The target is a cupin from Lightbulbvirus, with the sequence: MKVLKKERVELGKGHILQYILFEWKKLGGIWFYHWKTIDQNRFHTHAFSSIAITLSGSYTQEVMENGVVRTEVVKKLFRPRYLPKRYCHRILKAEPNTWTMVIFGKWIPNWWEYFPDTKTWVKYSWGRKVVNKVKGEVNNWI

The starting design is a minibinder of 65 residues: MKFTLSKESAAEIVEKALAYALAVIEGKGDPDDPAVQKAASDLREALLDPENRKVFPEIEEEENQ

Modelled complex:
Amino acid sequence: MKVLKKERVELGKGHILQYILFEWKKLGGIWFYHWKTIDQNRFHTHAFSSIAITLSGSYTQEVMENGVVRTEVVKKLFRPRYLPKRYCHRILKAEPNTWTMVIFGKWIPNWWEYFPDTKTWVKYSWGRKVVNKVKGEVNNWI
Amino acid sequence: MKFTLSKESAAEIVEKALAYALAVIEGKGDPDDPAVQKAASDLREALLDPENRKVFPEIEEEENQ
């Protein structure tokens, strides 16, 4: 369990500062993100379902759904966005001083990354322990 | 590494954030649900408290929606 902890999270060529109010994998938690330089080169899913809200600024993301990628700008403040654990996206950029809050549920340990360059899905368990790799652009096995 | 936020401020933010999450789930993700809107307003007010703004200095006012 983590309480009032600040962590640096590396994302592609940049990073996010993560402010952990609390994190308890069996129950959930609350994070704040202060977005720094962001340009992710791969999509990811999460180990949990969550509700995300933008507190300030905005960011541009790509979302993959049913094998189709769309680009969107997330800029409406204090509007809830439900992100099921299978939600697959990557952050392309963020405006300076973008802050978000994430309220997440219990940790279900499997999550995926998708590498567009090699068309490869990598499945992780508990952090970054690789447990499977699969070629393809369709994400129906998540 | 820890960041500076009083236990009282942290507890209030946690309370408001959890109430917000519950309201969102009960309203089935409808951002226009009155309970969701009230919970969002309560959370925003807690985050705009001067002590908390030292951690989150660019959280914007409601009129910027």

The site is a largely hydrophobic surface built from the target's strands, including Tyr19, Leu21, Phe32, Ile53, Leu55, Trp99 and Ile103, together with a loop carrying Phe78, Arg79 and Pro80. The binder meets it with an N-terminal loop and three helices. All the complexes described here are computer models, and every binding outcome is predicted from them rather than measured. Each variant is made from, and compared with, the best design so far, which we call the template.

We begin with binder Asn52 to Val, in helix 3, where the asparagine has no steady contact with the target. The modelled interaction gets stronger, and this variant becomes the template. Valine has no steady contact either, but binder Phe3 gains a backbone hydrogen bond with target Leu4, and binder Phe56 now lies against target Tyr19. Any benefit is probably indirect, perhaps through the way the binder settles on the site.

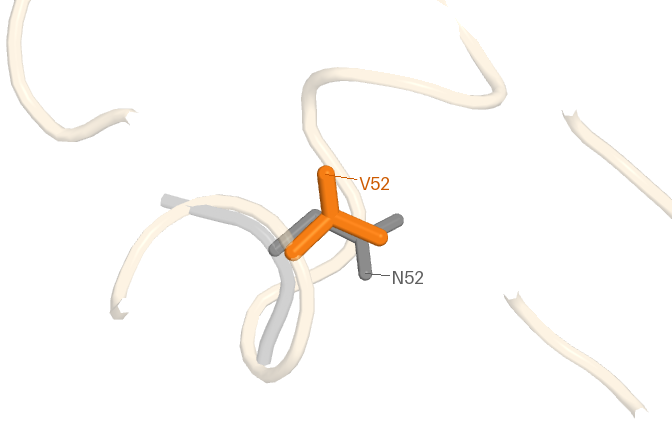
Asn52 to Val, with the old side chain gray and the new one orange; target residues, blue in close-ups, are too distant to appear here. In every panel, a dashed line is a polar contact in that particular model; some don't hold up in repeat predictions, and the text doesn't count them.

In helix 2, Arg44 to Asn replaces a binder side chain that rests on target Phe78. The variant is predicted to bind far more weakly, and Arg44 stays. No reliable placement on the target emerges, so new contacts cannot be read. Arginine's long side chain may cover the aromatic ring in a way that the short, polar asparagine cannot.

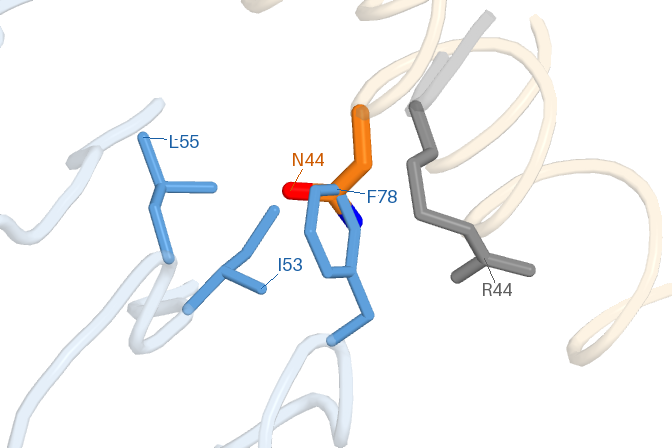
Arg44 to Asn, with the variant laid onto the template's pose beside target Ile53, Leu55 and Phe78.

Phe3 to Ile alters the binder's N-terminal loop. The phenylalanine touches target Leu4, Lys5, Lys6, Tyr19 and Ile20, and its backbone hydrogen-bonds to that of Leu4. The modelled interaction gets much weaker, and the substitution is dropped. The variant's position on the target is uncertain. Plausibly the broad ring anchors the loop, and a smaller, branched side chain cannot span the same surface.

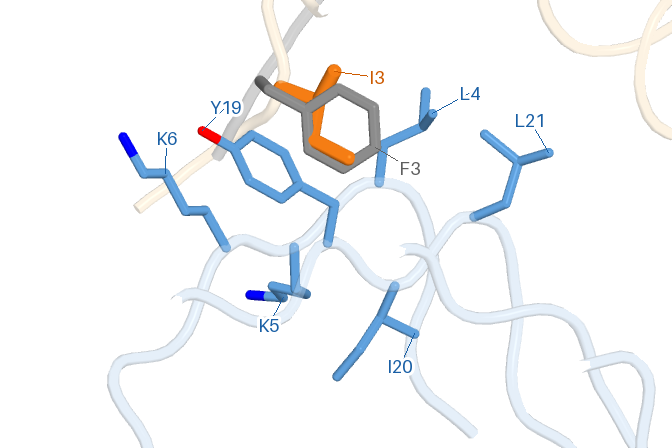
Phe3 to Ile, with target Leu4, Lys5, Lys6, Tyr19, Ile20 and Leu21.

Tyr20 to Leu falls in binder helix 1, where the tyrosine lies against target Ile53 and Pro80. This variant is expected to be a stronger binder and takes over as the template. Leucine keeps both partners, although contacts elsewhere lapse, including binder Ala21 with target Ile103 and binder Pro31 with target Pro80. A smaller side chain without a hydroxyl may fit this nonpolar patch more comfortably.

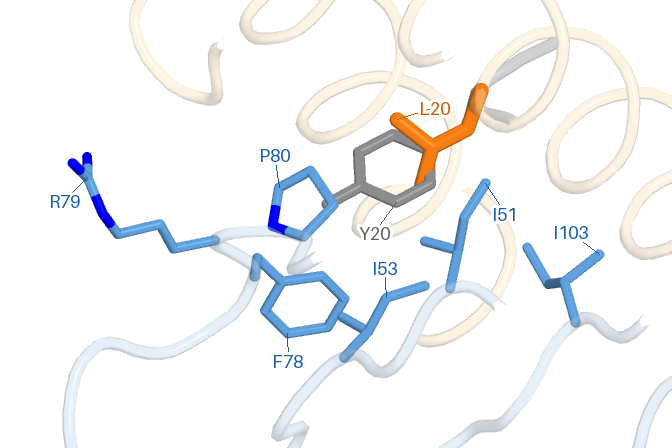
Tyr20 to Leu, among target Ile51, Ile53, Phe78, Arg79, Pro80 and Ile103.

Leu47 to Ile moves the branch point of a binder side chain in helix 2 that contacts target Phe32, Leu55 and Phe78. Predicted binding is about the same, so the template keeps leucine. Isoleucine loses Leu55 but still meets both aromatic rings, which appears to be enough.

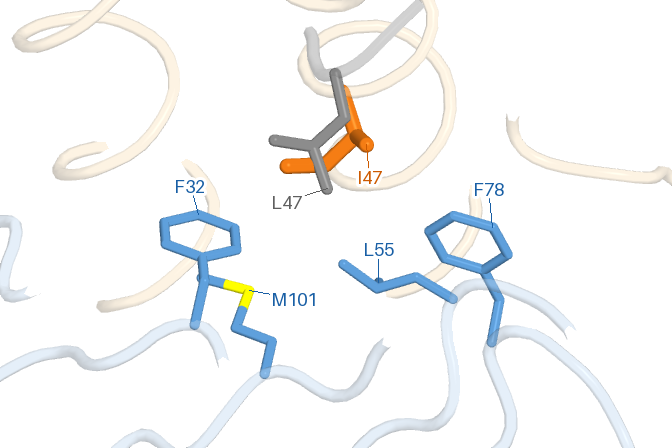
Leu47 to Ile, with target Phe32, Leu55, Phe78 and Met101.

Ile59 to Val shortens a residue in binder helix 3 that has no steady target contact in the current template. The modelled interaction is essentially unchanged, and Ile59 stays. Valine reaches target Leu55 and Phe78, while binder Glu58 hydrogen-bonds to target Trp99 and binder Glu60 pairs its backbone with that of target Leu55. These added contacts do not explain the level result.

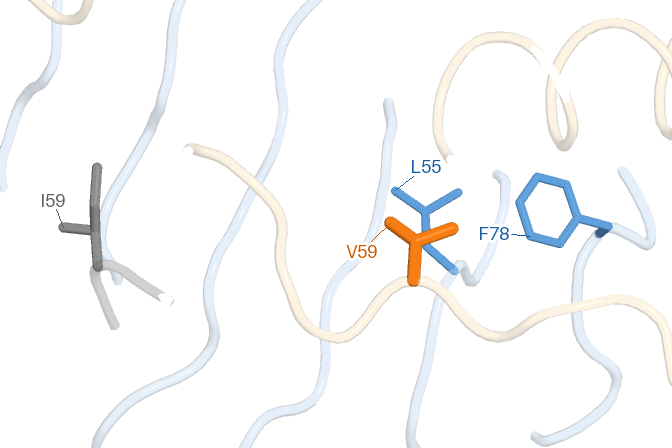
Ile59 to Val, with the old binder laid onto the new pose near target Leu55 and Phe78.

Val14 to Leu lengthens a side chain in binder helix 1 that sits on target Leu21 and Phe22. The variant is predicted to bind about as tightly as the template and is not adopted. Leucine gives up both contacts and only grazes target Ile30, suggesting that this particular packing is not decisive.

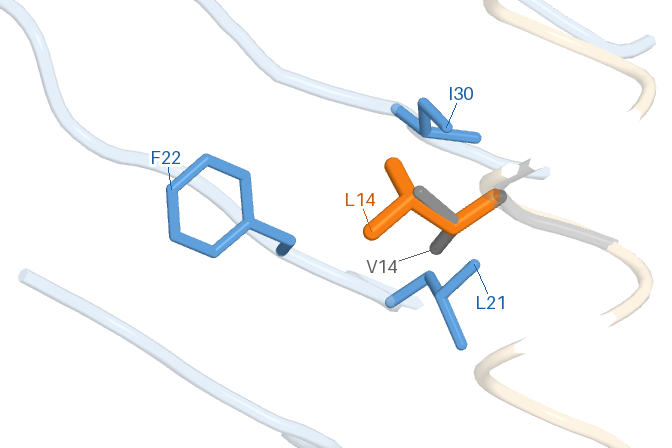
Val14 to Leu, beside target Leu21, Phe22 and Ile30.

Pro57 to Ile changes a residue in binder helix 3 that only brushes target Trp99. The variant is predicted to bind more tightly and becomes the template. Isoleucine itself makes no steady contact, but binder Ile59 now meets target Tyr19 and Trp99, and binder Glu60 hydrogen-bonds to Trp99. Meanwhile, binder Phe3 loses its backbone bond to target Leu4 and its contacts with Lys5 and Lys6. Proline restricts the backbone and lacks an amide hydrogen, so removing it may let the helix seat itself differently.

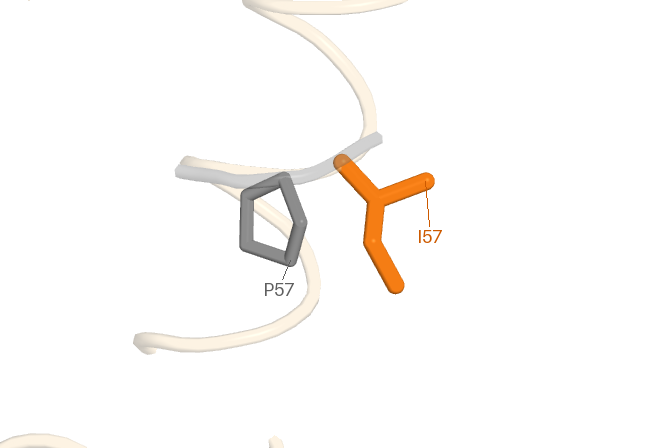
Pro57 to Ile, with the old binder laid onto the new pose and no target residue near enough to draw.

Arg44 to Phe puts an aromatic ring where the binder's arginine leans on target Phe78. The modelled interaction gets weaker, and arginine is retained. The new ring still touches Phe78, and binder Ala40 gains target Pro80, but binder Leu47 loses its own contact with Phe78. Taken with the asparagine variant, this suggests that the position benefits from both length and flexibility.

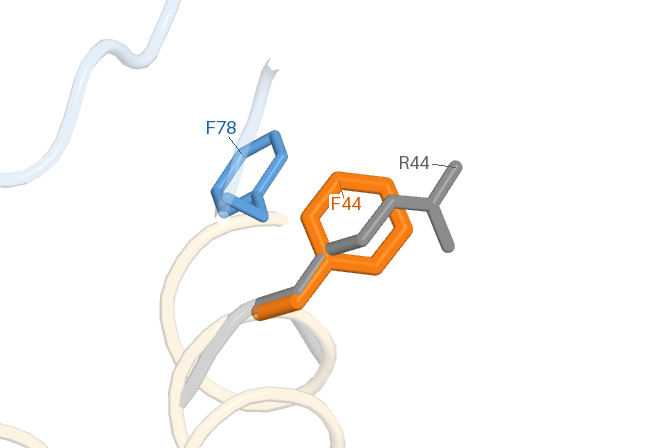
Arg44 to Phe, next to target Phe78.

Leu20 to Trp enlarges the binder residue facing target Ile53 and Pro80. This is expected to be a far weaker binder, so Leu20 remains. The model cannot place the variant with any certainty. Since leucine also outperforms tyrosine here, the likely explanation is limited room for a large, rigid ring.

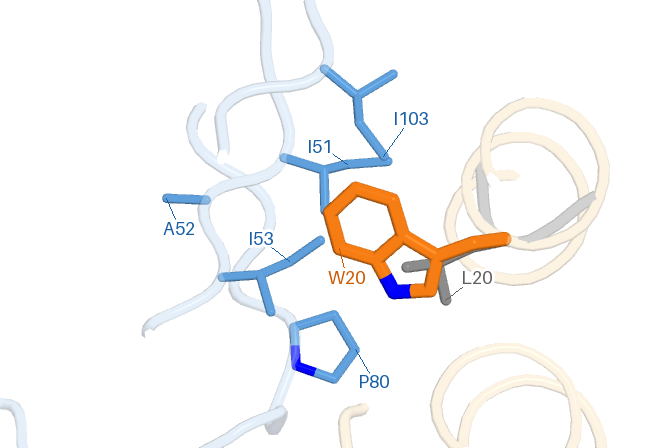
Leu20 to Trp, with the variant laid onto the template's pose among target Ile51, Ala52, Ile53, Pro80 and Ile103.

Leu47 to Tyr brings a ring to the binder position touching target Phe32, Leu55 and Phe78. The modelled interaction holds about level, and the template is unchanged. Tyrosine keeps all three partners. In helix 1, binder Ile13 gains target Phe32, and binder Val14 and Leu18 take over from Ala17 against target Ile30. The interface seems to absorb the extra bulk through small adjustments.

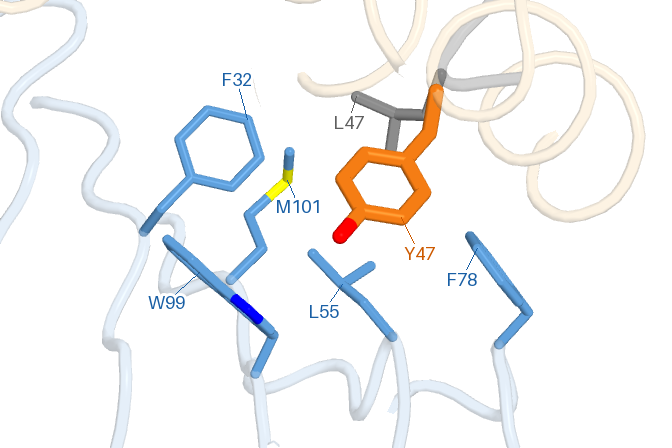
Leu47 to Tyr, with target Phe32, Leu55, Phe78, Trp99 and Met101.

Leu47 to Val shortens the same binder side chain, which spans target Phe32, Leu55 and Phe78. Predicted binding shows little change, and leucine stays. Valine holds Leu55 and Phe78 but no longer reaches Phe32. Partial coverage of this hydrophobic patch apparently suffices.

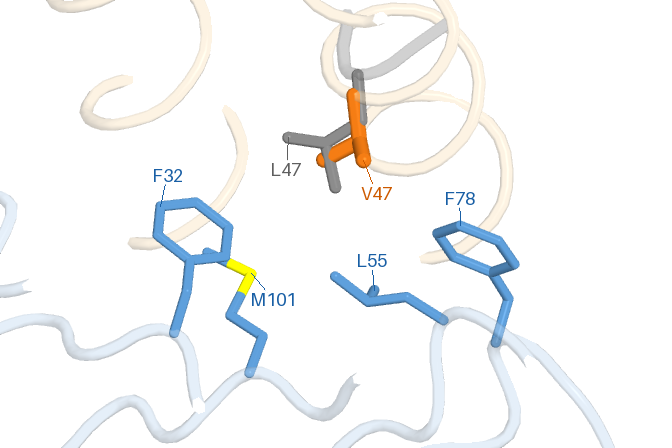
Leu47 to Val, facing target Phe32, Leu55, Phe78 and Met101.

Glu63 to Leu lies near the end of binder helix 3. The glutamate rests against target Leu17 and His34, hydrogen-bonds to Tyr19 and His34, and forms a salt bridge with Lys36. The variant is predicted to bind much more weakly and is set aside. Leucine still touches Leu17 and His34, and its backbone hydrogen-bonds to Lys36, but the carboxylate's bonds are gone. Their loss is the likely cost, since a nonpolar side chain can replace neither the hydrogen bonds nor the charge.

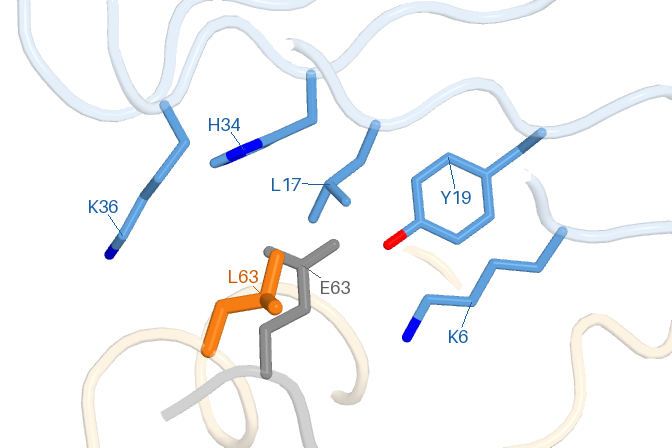
Glu63 to Leu, among target Lys6, Leu17, Tyr19, His34 and Lys36.

Ile59 to Glu places a charge where the binder's isoleucine contacts target Tyr19 and Trp99. The modelled interaction gets weaker, and the template keeps Ile59. The new glutamate forms salt bridges with target Lys6 and Lys36 and hydrogen bonds with Tyr19 and His34. However, binder Glu63 loses its hydrogen bonds to those last two residues, and binder Glu60 loses its bond to target Trp99. The added carboxylate seems to compete for partners that are already served, so its gains come at its neighbours' expense.

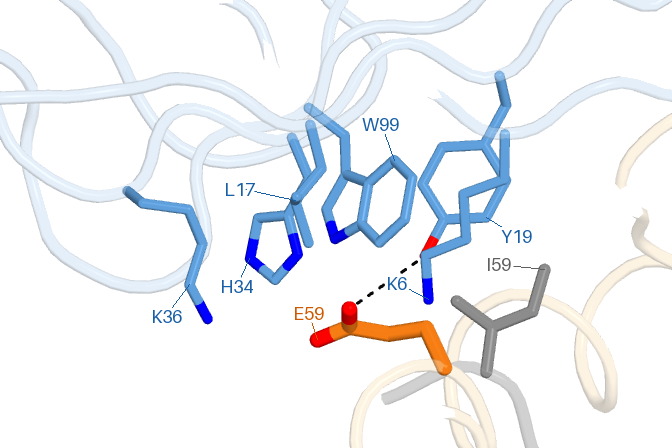
Ile59 to Glu, with target Lys6, Leu17, Tyr19, His34, Lys36 and Trp99.

Phe56 to Val replaces a ring in binder helix 3 that meets target Phe32 and Trp99. The result is expected to be a much weaker binder and is not carried forward. Valine touches only Trp99. Binder Glu60 also loses its hydrogen bond to that residue, and binder Glu63 no longer packs against target His34. The phenylalanine probably both links the target's two rings and holds the helix in position.

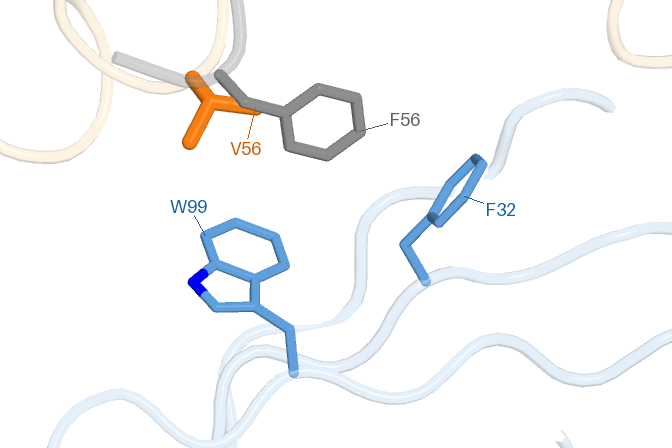
Phe56 to Val, beside target Phe32 and Trp99.

Val24 to Leu adds a carbon to a residue in binder helix 1 that touches target Ile51 and Pro80. The variant is predicted to bind more weakly, so valine stays. Leucine keeps both partners, and binder Pro31 gains a contact with target Pro80. The contacts do not account for the decline, though the longer side chain may fit less neatly.

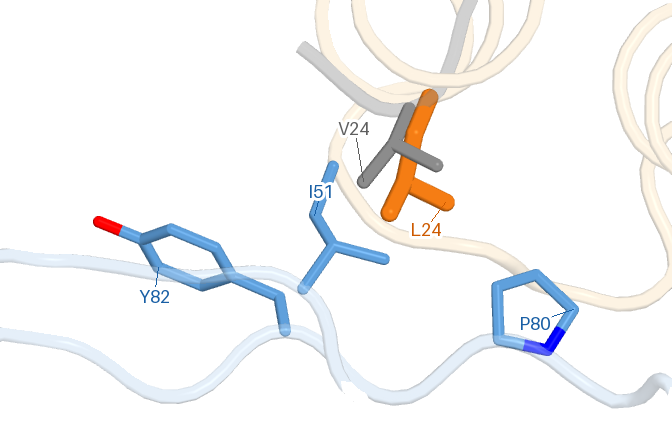
Val24 to Leu, near target Ile51, Pro80 and Tyr82.

Ala17 to Met extends a side chain in binder helix 1 that sits against target Ile30 and Ile103. The modelled interaction gets far weaker, and alanine is kept. Methionine adds target Leu21, Phe32 and Met101 to those partners, but binder Phe3 loses target Leu4, Tyr19 and Ile20. The larger residue probably crowds Phe3 out of its place, so a local gain disrupts packing elsewhere.

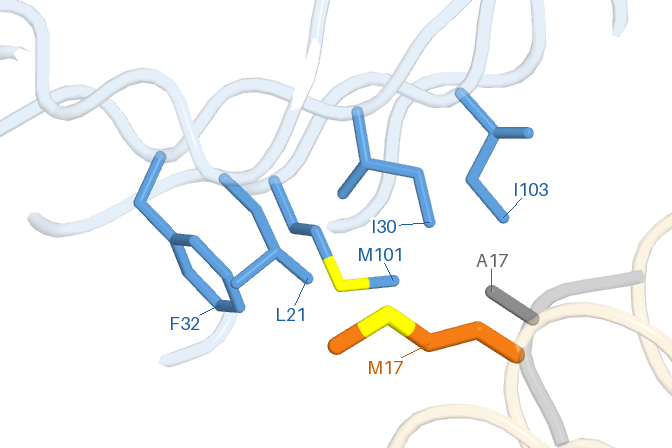
Ala17 to Met, among target Leu21, Ile30, Phe32, Met101 and Ile103.

Leu47 to Met offers an unbranched chain where the binder's leucine meets target Phe32, Leu55 and Phe78. The variant is expected to bind about equally well, and the template stands. Methionine keeps both rings and loses Leu55. Like isoleucine, tyrosine and valine, it retains Phe78 and some neighbouring hydrophobic contact, which may be all that is required here.

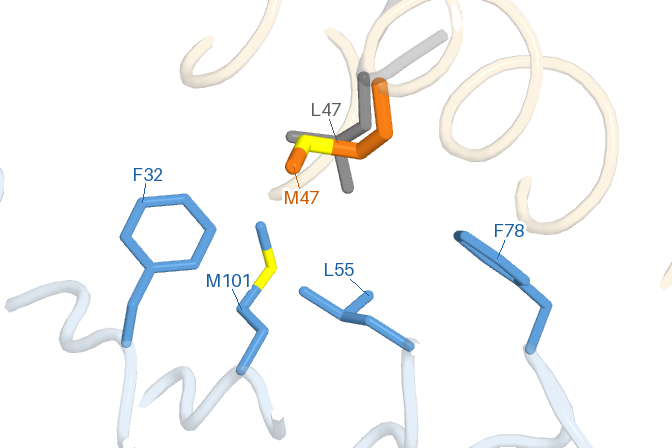
Leu47 to Met, with target Phe32, Leu55, Phe78 and Met101.

Glu60 to Phe changes a residue in binder helix 3 that both lies against target Trp99 and hydrogen-bonds to it. The variant is predicted to bind far more weakly, and Glu60 stays. Phenylalanine touches target Asn97 instead, while packing is lost between binder Val24 and target Pro80 and between binder Glu63 and target His34. The ring cannot replace glutamate as a hydrogen-bond acceptor, and its bulk may also shift the binder.

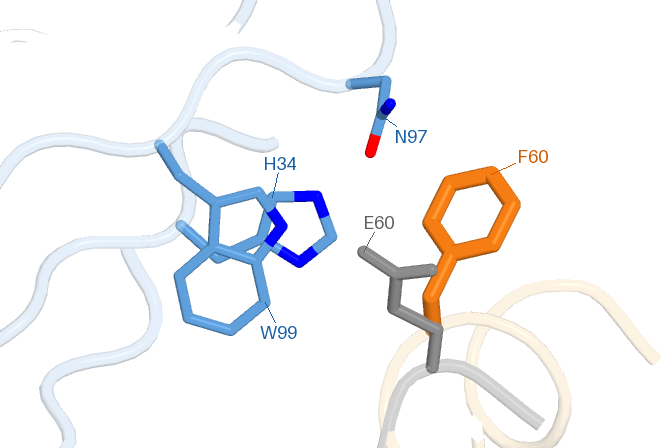
Glu60 to Phe, beside target His34, Asn97 and Trp99.

The best design overall combines Tyr20 to Leu, Asn52 to Val and Pro57 to Ile: MKFTLSKESAAEIVEKALALALAVIEGKGDPDDPAVQKAASDLREALLDPEVRKVFIEIEEEENQ

It is predicted to bind far more tightly than the starting design, and its interface is modelled with confidence.

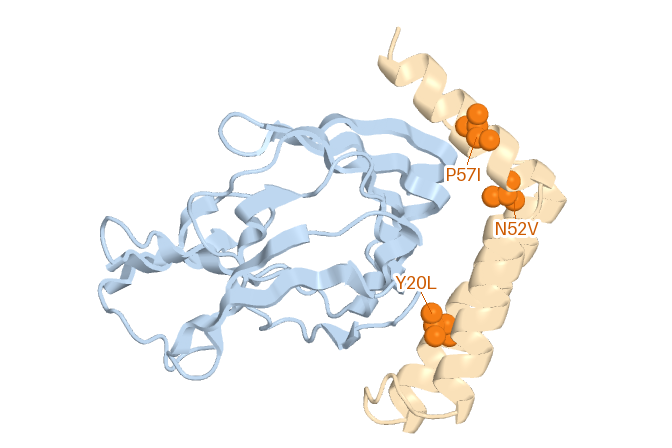
The final complex, with the target pale blue, the binder pale orange, and the substituted Leu20, Val52 and Ile57 side chains as orange spheres.

For this target, the predictions favor closely fitted hydrophobic packing alongside a few well-placed polar groups. Binder positions 3 and 56 do better with phenylalanine than with a smaller branched residue, the first lying across target Leu4, Tyr19, Ile20, Leu21 and Phe32, the second against Phe32 and Trp99. Helix 1 calls for modest sizes: alanine at 17, leucine at 20 and valine at 24. In helix 2, the long, flexible Arg44 suits target Phe78, while position 47 accepts a range of largely hydrophobic side chains.

In helix 3, the models favor binder Glu60 for target Trp99 and binder Glu63 for target Tyr19, His34 and Lys36, with a nonpolar residue at 59. They also favor Val52 and Ile57 over asparagine and proline, although neither steadily touches the target. The changes to avoid are extra bulk at binder positions 17, 20 and 24, hydrophobic replacements for Glu60 or Glu63, and a competing carboxylate at 59.